User: What chemical problem does this site on the ribonuclease P protein component from Alphaproteobacteria pose for a nanobody?

Reply: Its helices and loops mix leucines and prolines with charged side chains, so a binder has to cover greasy surface while accommodating nearby charges. All structures and binding effects here are computed, not measured in a laboratory.

User: Here are the sequences, each numbered sequentially rather than by an antibody scheme.

Target: MASTCGRLKKRPEFLRVANHGSRSVMRGLVLQSAQRHGEDDDEPRIGFTVSKKVGNAVRRNRARRRLKAIADMLAPELAKAGCDYVIVGRYSAADRPFEKLVSDMRRAFLDPNPQRGRR

Starting nanobody: EVQLVESGGGLVQTGGSLRLSCTASGSLSRFSVIGWYRQVPGTQYELVAGIFRSGRIFYEDSVKGRFTISRDNAKNTLYLQMNSLKPEDTGMYYCAGRRKSTQEFSWGQGTQVTVSS

Computed backbone of the complex, before any changes:
Amino acid sequence: MASTCGRLKKRPEFLRVANHGSRSVMRGLVLQSAQRHGEDDDEPRIGFTVSKKVGNAVRRNRARRRLKAIADMLAPELAKAGCDYVIVGRYSAADRPFEKLVSDMRRAFLDPNPQRGRR
Amino acid sequence: EVQLVESGGGLVQTGGSLRLSCTASGSLSRFSVIGWYRQVPGTQYELVAGIFRSGRIFYEDSVKGRFTISRDNAKNTLYLQMNSLKPEDTGMYYCAGRRKSTQEFSWGQGTQVTVSS
Repeated sequence: MASTCGRLKKRPEFLRVANHGSRSVMRGLVLQSAQRHGEDDDEPRIGFTVSKKVGNAVRRNRARRRLKAIADMLAPELAKAGCDYVIVGRYSAADRPFEKLVSDMRRAFLDPNPQRGRR
Repeated sequence: EVQLVESGGGLVQTGGSLRLSCTASGSLSRFSVIGWYRQVPGTQYELVAGIFRSGRIFYEDSVKGRFTISRDNAKNTLYLQMNSLKPEDTGMYYCAGRRKSTQEFSWGQGTQVTVSS
């Protein structure tokens, strides 16, 4: 089955997920998620950010590329319909062994009890 | 409504084996992913292994090489073969699947696995 997963590009979209969503914290990343309301489009969408604690631009670009590659592998089967996600690269995202980072993302998508971001 | 029922837990010595079964009251194809979680009381659930609807299998690092997940779609049954068991594998094992239609997890009641040193 061909997978379809949109991208978040605009700052207000990132802020909505951060402020109104839930989060799952793993060693190499944080997965933020929020259900969209009142929309018929159920395509999941994913945005990427990388903490400045990751390091310089070279390291941040490496982390972003690795997270995008892993998301392309996992999101088709794990991303929930109608949800927006933001994947935040943590300080280890550039260097963490690839399979460990894959495990982080899988565990995050399958977290049965994510922390709520707002009350 | 899909019910999940686990069986096959028990007491076993370090190095031993157990085979867990999870029988669903309906087709496994209703889940986008189905698998096993485990929990020591008072702790967070730990993902163990799962099968996507596509048939693709994954294992967490702590069990890779020792555990084997499989399914029999004709019997609506999911299996977990656990070999080379260690005391840290002790816990309540739950069959759980995320329903494609609702995006919510269905959980079994759990089966206890105790690995003595």

The nanobody is our template, and any variant that improves on the template replaces it. Is S54T enhancing, neutral or detrimental for affinity?

Reply: Neutral, by prediction. Ser54 in CDR2 hydrogen-bonds to the target's Glu77. Threonine keeps the hydroxyl and the bond, and its extra methyl brings no apparent benefit. The template stays.

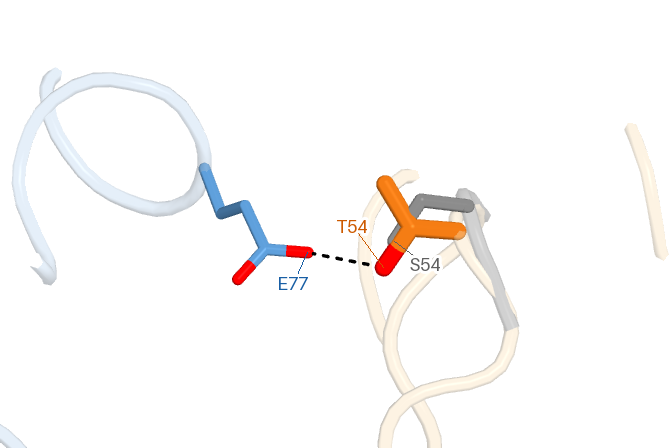
S54T beside target Glu77, with the old side chain gray, the new one orange and the target blue. Each close-up shows one of several predicted models, with close polar atoms joined by dashes; the description keeps to bonds found in a majority of the models.

User: Do F52N, R56K and F58K together strengthen or weaken the complex?

Reply: They greatly weaken the predicted complex. In the template's CDR2, Phe52 rests on target Glu77 and Leu78, Arg56 forms a salt bridge with Glu77, and Phe58 covers target Arg106 and Leu110. The variant has no reliable placement. Losing two rings may expose the leucines, but this round cannot separate the mutations.

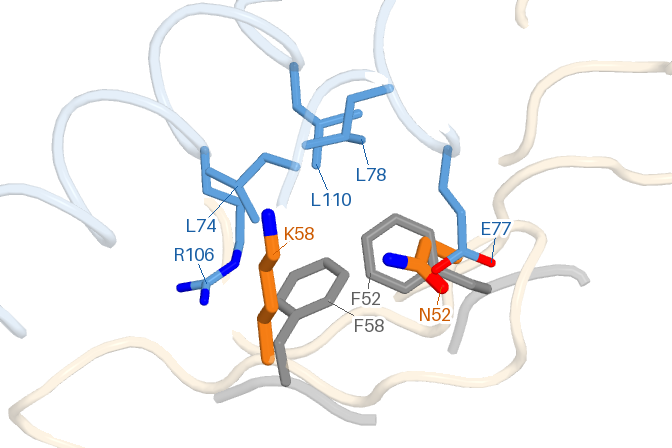
F58K and F52N overlaid on the template's pose, near target Glu77, Leu78, Arg106 and Leu110.

User: How does V33T compare with the template in affinity?

Reply: It is predicted to fall far short. Val33 in CDR1 only grazes target Leu110, yet replacing one methyl with a hydroxyl leaves no dependable pose. That faint contact hardly explains the loss, though a polar group may be unwelcome beside the leucine.

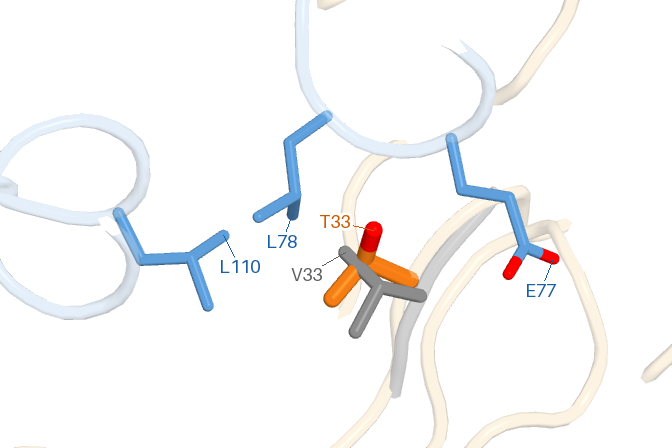
V33T overlaid on the template's pose, near target Glu77, Leu78 and Leu110.

User: Would you expect F52K, R56G and F105V together to loosen the binder's hold?

Reply: Yes, the modelled hold loosens sharply. They remove the ring against target Glu77 and Leu78, the arginine paired with Glu77, and the CDR3 ring on target Leu110. The variant's position is uncertain, and no single mutation can be blamed.

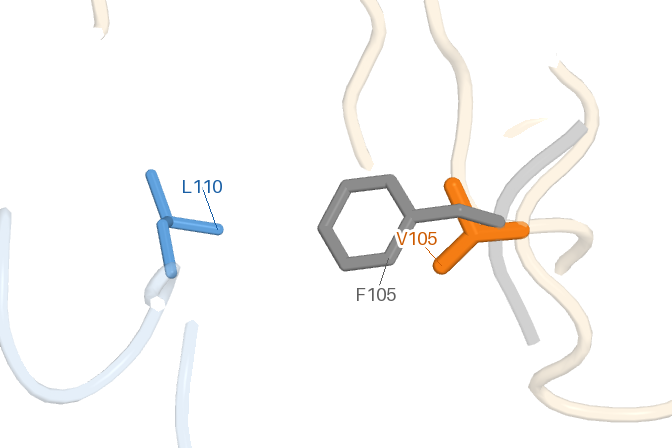
F105V overlaid on the template's pose, beside target Leu110.

User: Is a variant with S32A, K100R and Q103G going to bind worse?

Reply: No, it is predicted to bind better. In CDR1, Ser32 has no steady contact, while alanine brushes target Glu77. In CDR3, neither lysine nor arginine at 100 engages steadily, and glycine at 103 only skims the target Lys80 that glutamine lies against. These contacts do not explain the gain, so credit stays with the trio. All three enter the template.

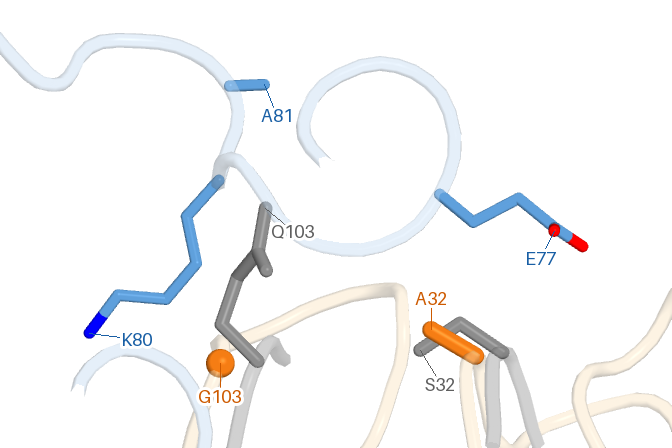
Q103G and S32A near target Glu77, Lys80 and Ala81.

User: How would you classify F52N alone: enhancing, neutral or detrimental?

Reply: Strongly detrimental in the prediction. Asparagine hydrogen-bonds to target Glu77 but gives up phenylalanine's packing against Glu77 and Leu78. A polar bond that competes with water seems a poor trade for nonpolar coverage here.

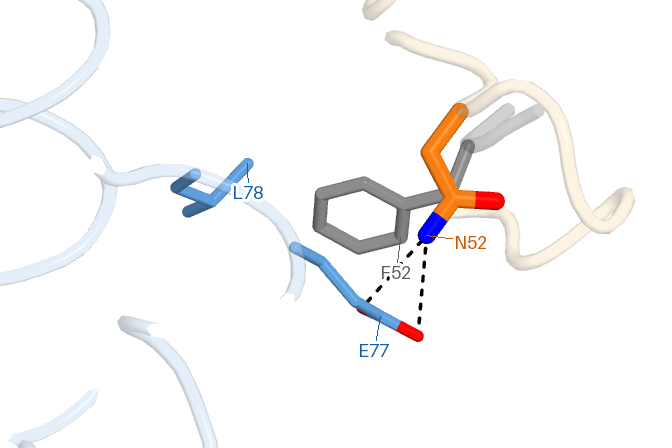
F52N beside target Glu77 and Leu78.

User: Does F105I strengthen or weaken the complex?

Reply: It weakens it, as modelled. The template's Phe105 spans target Leu110 and Pro112. Isoleucine keeps only Pro112, and the binder's Val33, which sits against Leu110 in this template, loses that contact too. A shorter, branched chain apparently cannot bridge both residues.

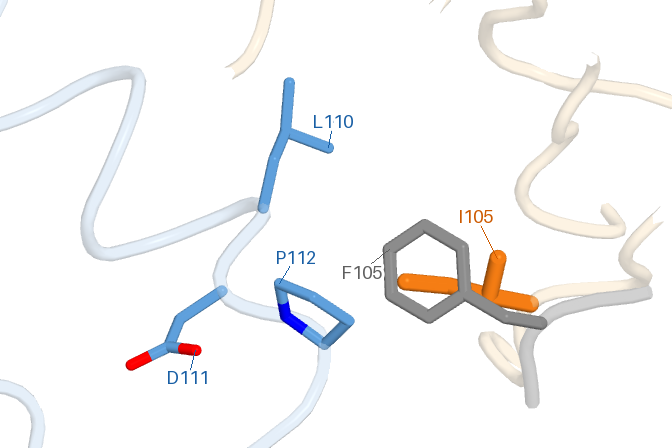
F105I near target Leu110, Asp111 and Pro112.

User: How does V33Y measure up against the template?

Reply: Its predicted affinity is far lower. Valine nestles against target Leu110, whereas the tyrosine variant has no trustworthy pose. With threonine also losing, the position seems to need something both small and nonpolar.

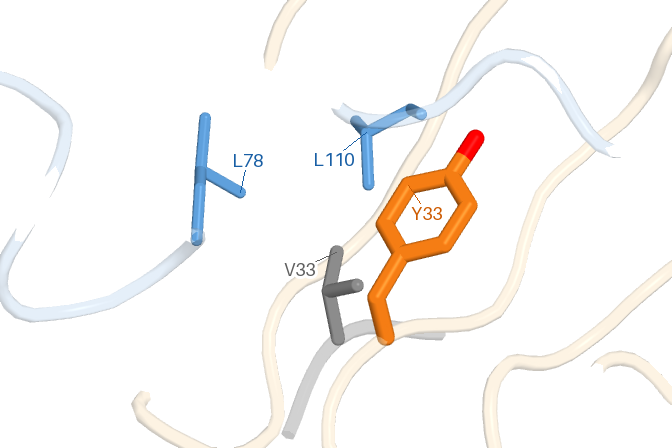
V33Y near target Leu78 and Leu110.

User: Would F52S, F58W and F105P together loosen the hold?

Reply: Yes, the computed hold is much looser. Three binder phenylalanines change: 52 on target Glu77 and Leu78, 58 on Arg106 and Leu110, and 105 on Leu110 and Pro112. No convincing pose emerges. Serine is small and polar, tryptophan is bulkier, and proline constrains the backbone, so any could contribute.

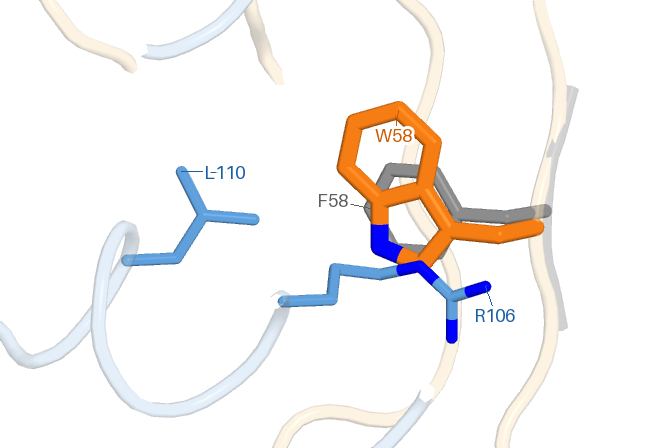
F58W overlaid on the template's pose, near target Arg106 and Leu110.

User: Is the F52L variant going to bind worse?

Reply: No, it is predicted to bind far better. Leucine still lies against target Glu77 but drops the ring's contact with Leu78, so added contact is not the explanation. Perhaps a smaller chain fits more comfortably while staying nonpolar, unlike asparagine. Leu52 joins the template.

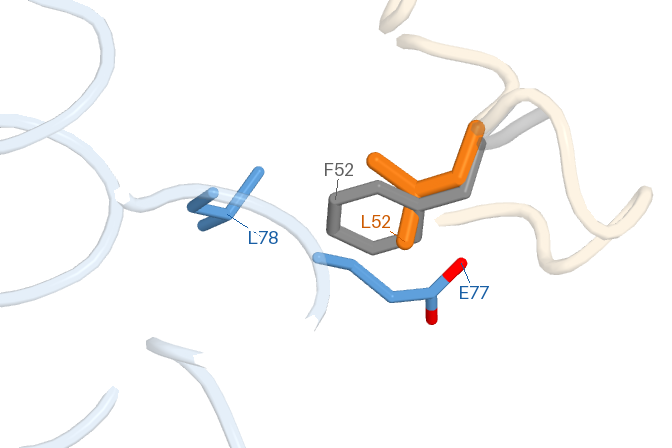
F52L beside target Glu77 and Leu78.

User: Is F105M enhancing, neutral or detrimental?

Reply: Detrimental to predicted affinity. Methionine makes no lasting contact where phenylalanine covers target Leu110 and Pro112. The binder's Val33 picks up target Leu78, but that does not compensate. Taken with isoleucine, this suggests the broad, flat ring matters beyond simple greasiness.

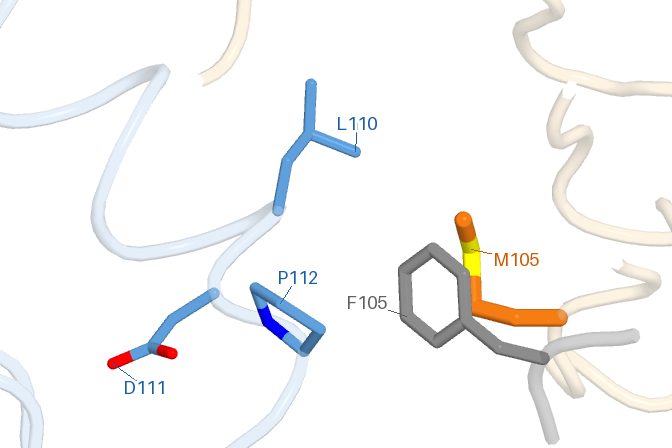
F105M near target Leu110, Asp111 and Pro112.

User: Does R98Y strengthen or weaken the complex?

Reply: It strengthens the modelled complex. Arg98 in CDR3 hydrogen-bonds to the backbone of target Leu78 and Phe109 and leans on Lys80. Tyrosine keeps only the Leu78 bond but settles against both Leu78 and Leu110, plausibly a better match than a charged chain. The binder's Arg100 also engages, touching target Glu77, hydrogen-bonding to the backbone of Ala79 and pairing backbone to backbone with Ala81. Tyr98 is carried forward.

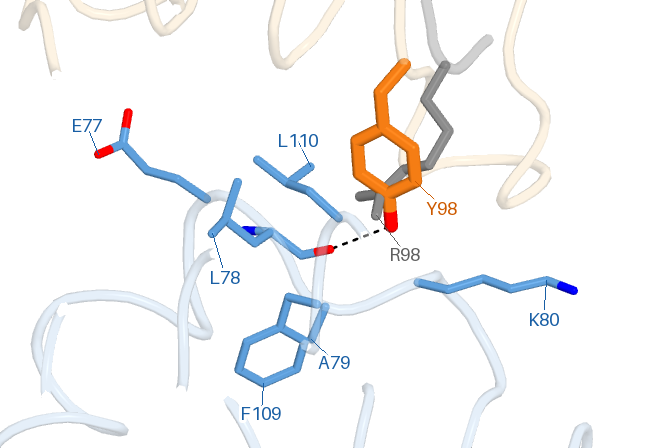
R98Y among target Glu77, Leu78, Ala79, Lys80, Phe109 and Leu110.

User: Where does G103L stand relative to the template?

Reply: Far below it in predicted affinity. Glycine barely reaches target Lys80, while leucine presses on Lys80 and Gln35. The binder's Tyr98 gains contact with Lys80, but its framework Leu47 loses target Arg107. Added bulk may shift the binder, or the loop may need glycine's flexibility.

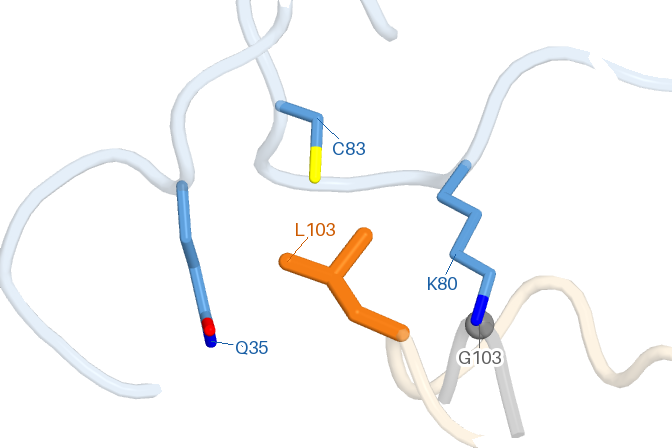
G103L near target Gln35, Lys80 and Cys83.

User: Would you expect T102D to loosen the hold?

Reply: No, the predicted hold is about the same. Thr102 in CDR3 has a backbone hydrogen bond with target Lys80. Aspartate merely grazes that lysine and forms no salt bridge, despite its opposite charge. The template keeps threonine.

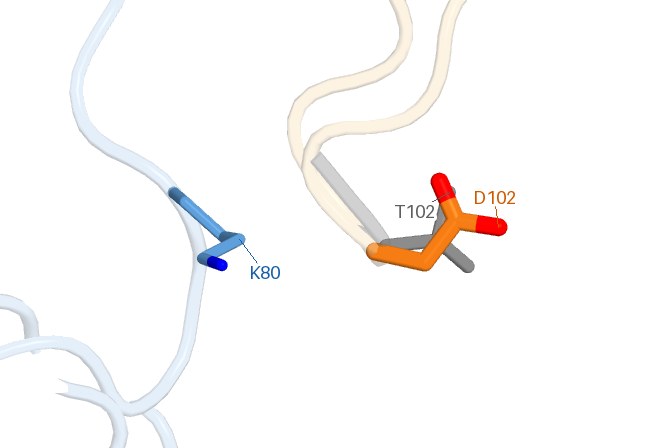
T102D beside target Lys80.

User: Is L52I going to bind worse?

Reply: No, about equally in the model. Both isomers rest against target Glu77, suggesting that size and nonpolar character matter more than where the chain branches. Leucine stays.

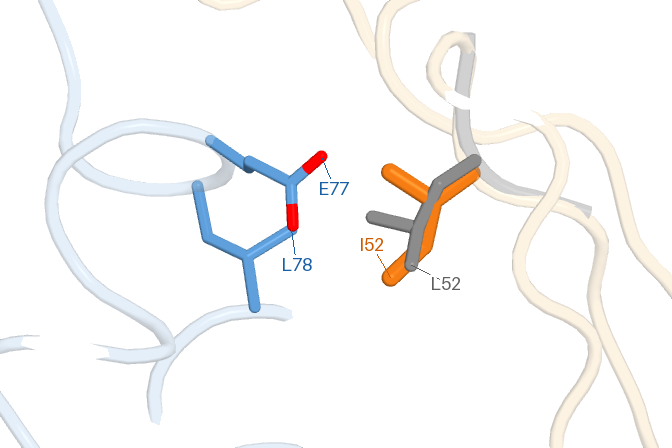
L52I beside target Glu77 and Leu78.

User: Are F58Y, R100W and F105V together enhancing, neutral or detrimental?

Reply: Highly detrimental, by prediction. In the template, Phe58 covers target Arg106 and Leu110, Arg100 engages Glu77, Ala79 and Ala81, and Phe105 spans Leu110, Asp111 and Pro112. The variant finds no secure pose. Losing the ring at 105 fits earlier rounds, but the three effects cannot be separated.

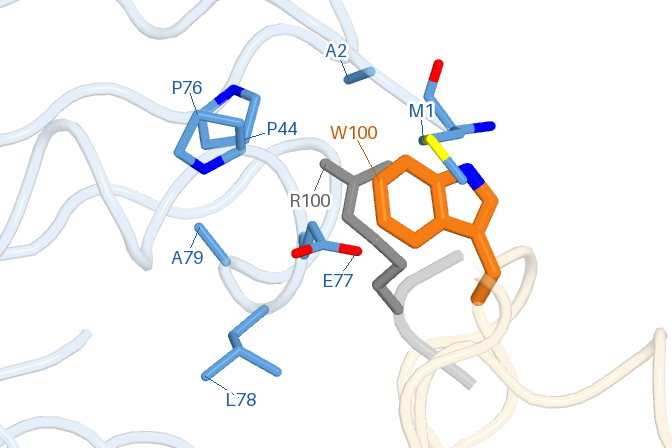
R100W overlaid on the template's pose, near target Pro76, Glu77, Leu78 and Ala79.

User: Which design comes out best?

Reply: The template carrying S32A, F52L, R98Y, K100R and Q103G. It is predicted to bind far better than the start, with a confidently modelled interface.

Its sequence: EVQLVESGGGLVQTGGSLRLSCTASGSLSRFAVIGWYRQVPGTQYELVAGILRSGRIFYEDSVKGRFTISRDNAKNTLYLQMNSLKPEDTGMYYCAGYRRSTGEFSWGQGTQVTVSS

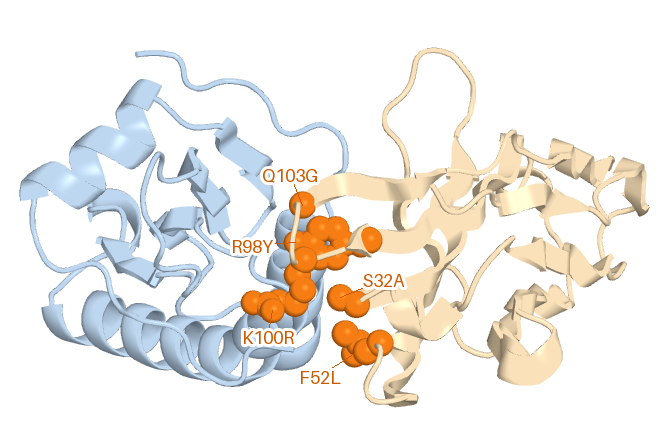
The final complex, with the target pale blue, the binder pale orange and side chains that differ from the start as orange spheres.

User: What does this target want from a binder?

Reply: The predictions favor nonpolar coverage of target Leu78, Leu110 and Pro112, edged with polar bonds. On the binder, that means a small valine at 33, phenylalanine at 105, and tyrosine at 98, which offers both packing and a backbone hydrogen bond. Beside target Glu77, they favor leucine or isoleucine at 52 and accept serine or threonine at 54.

Binder Phe58 and Arg100 also line the interface, though neither is tested alone. The framework is never varied, but Tyr37, Tyr45 and Trp107 surround target Pro112, while Glu60 and Asp61 form salt bridges with target Arg107 and Lys100.

The predictions disfavor polar or bulky residues at 33, asparagine at 52, leucine at 103 and aliphatic replacements for the ring at 105, even when a mutation adds a new contact.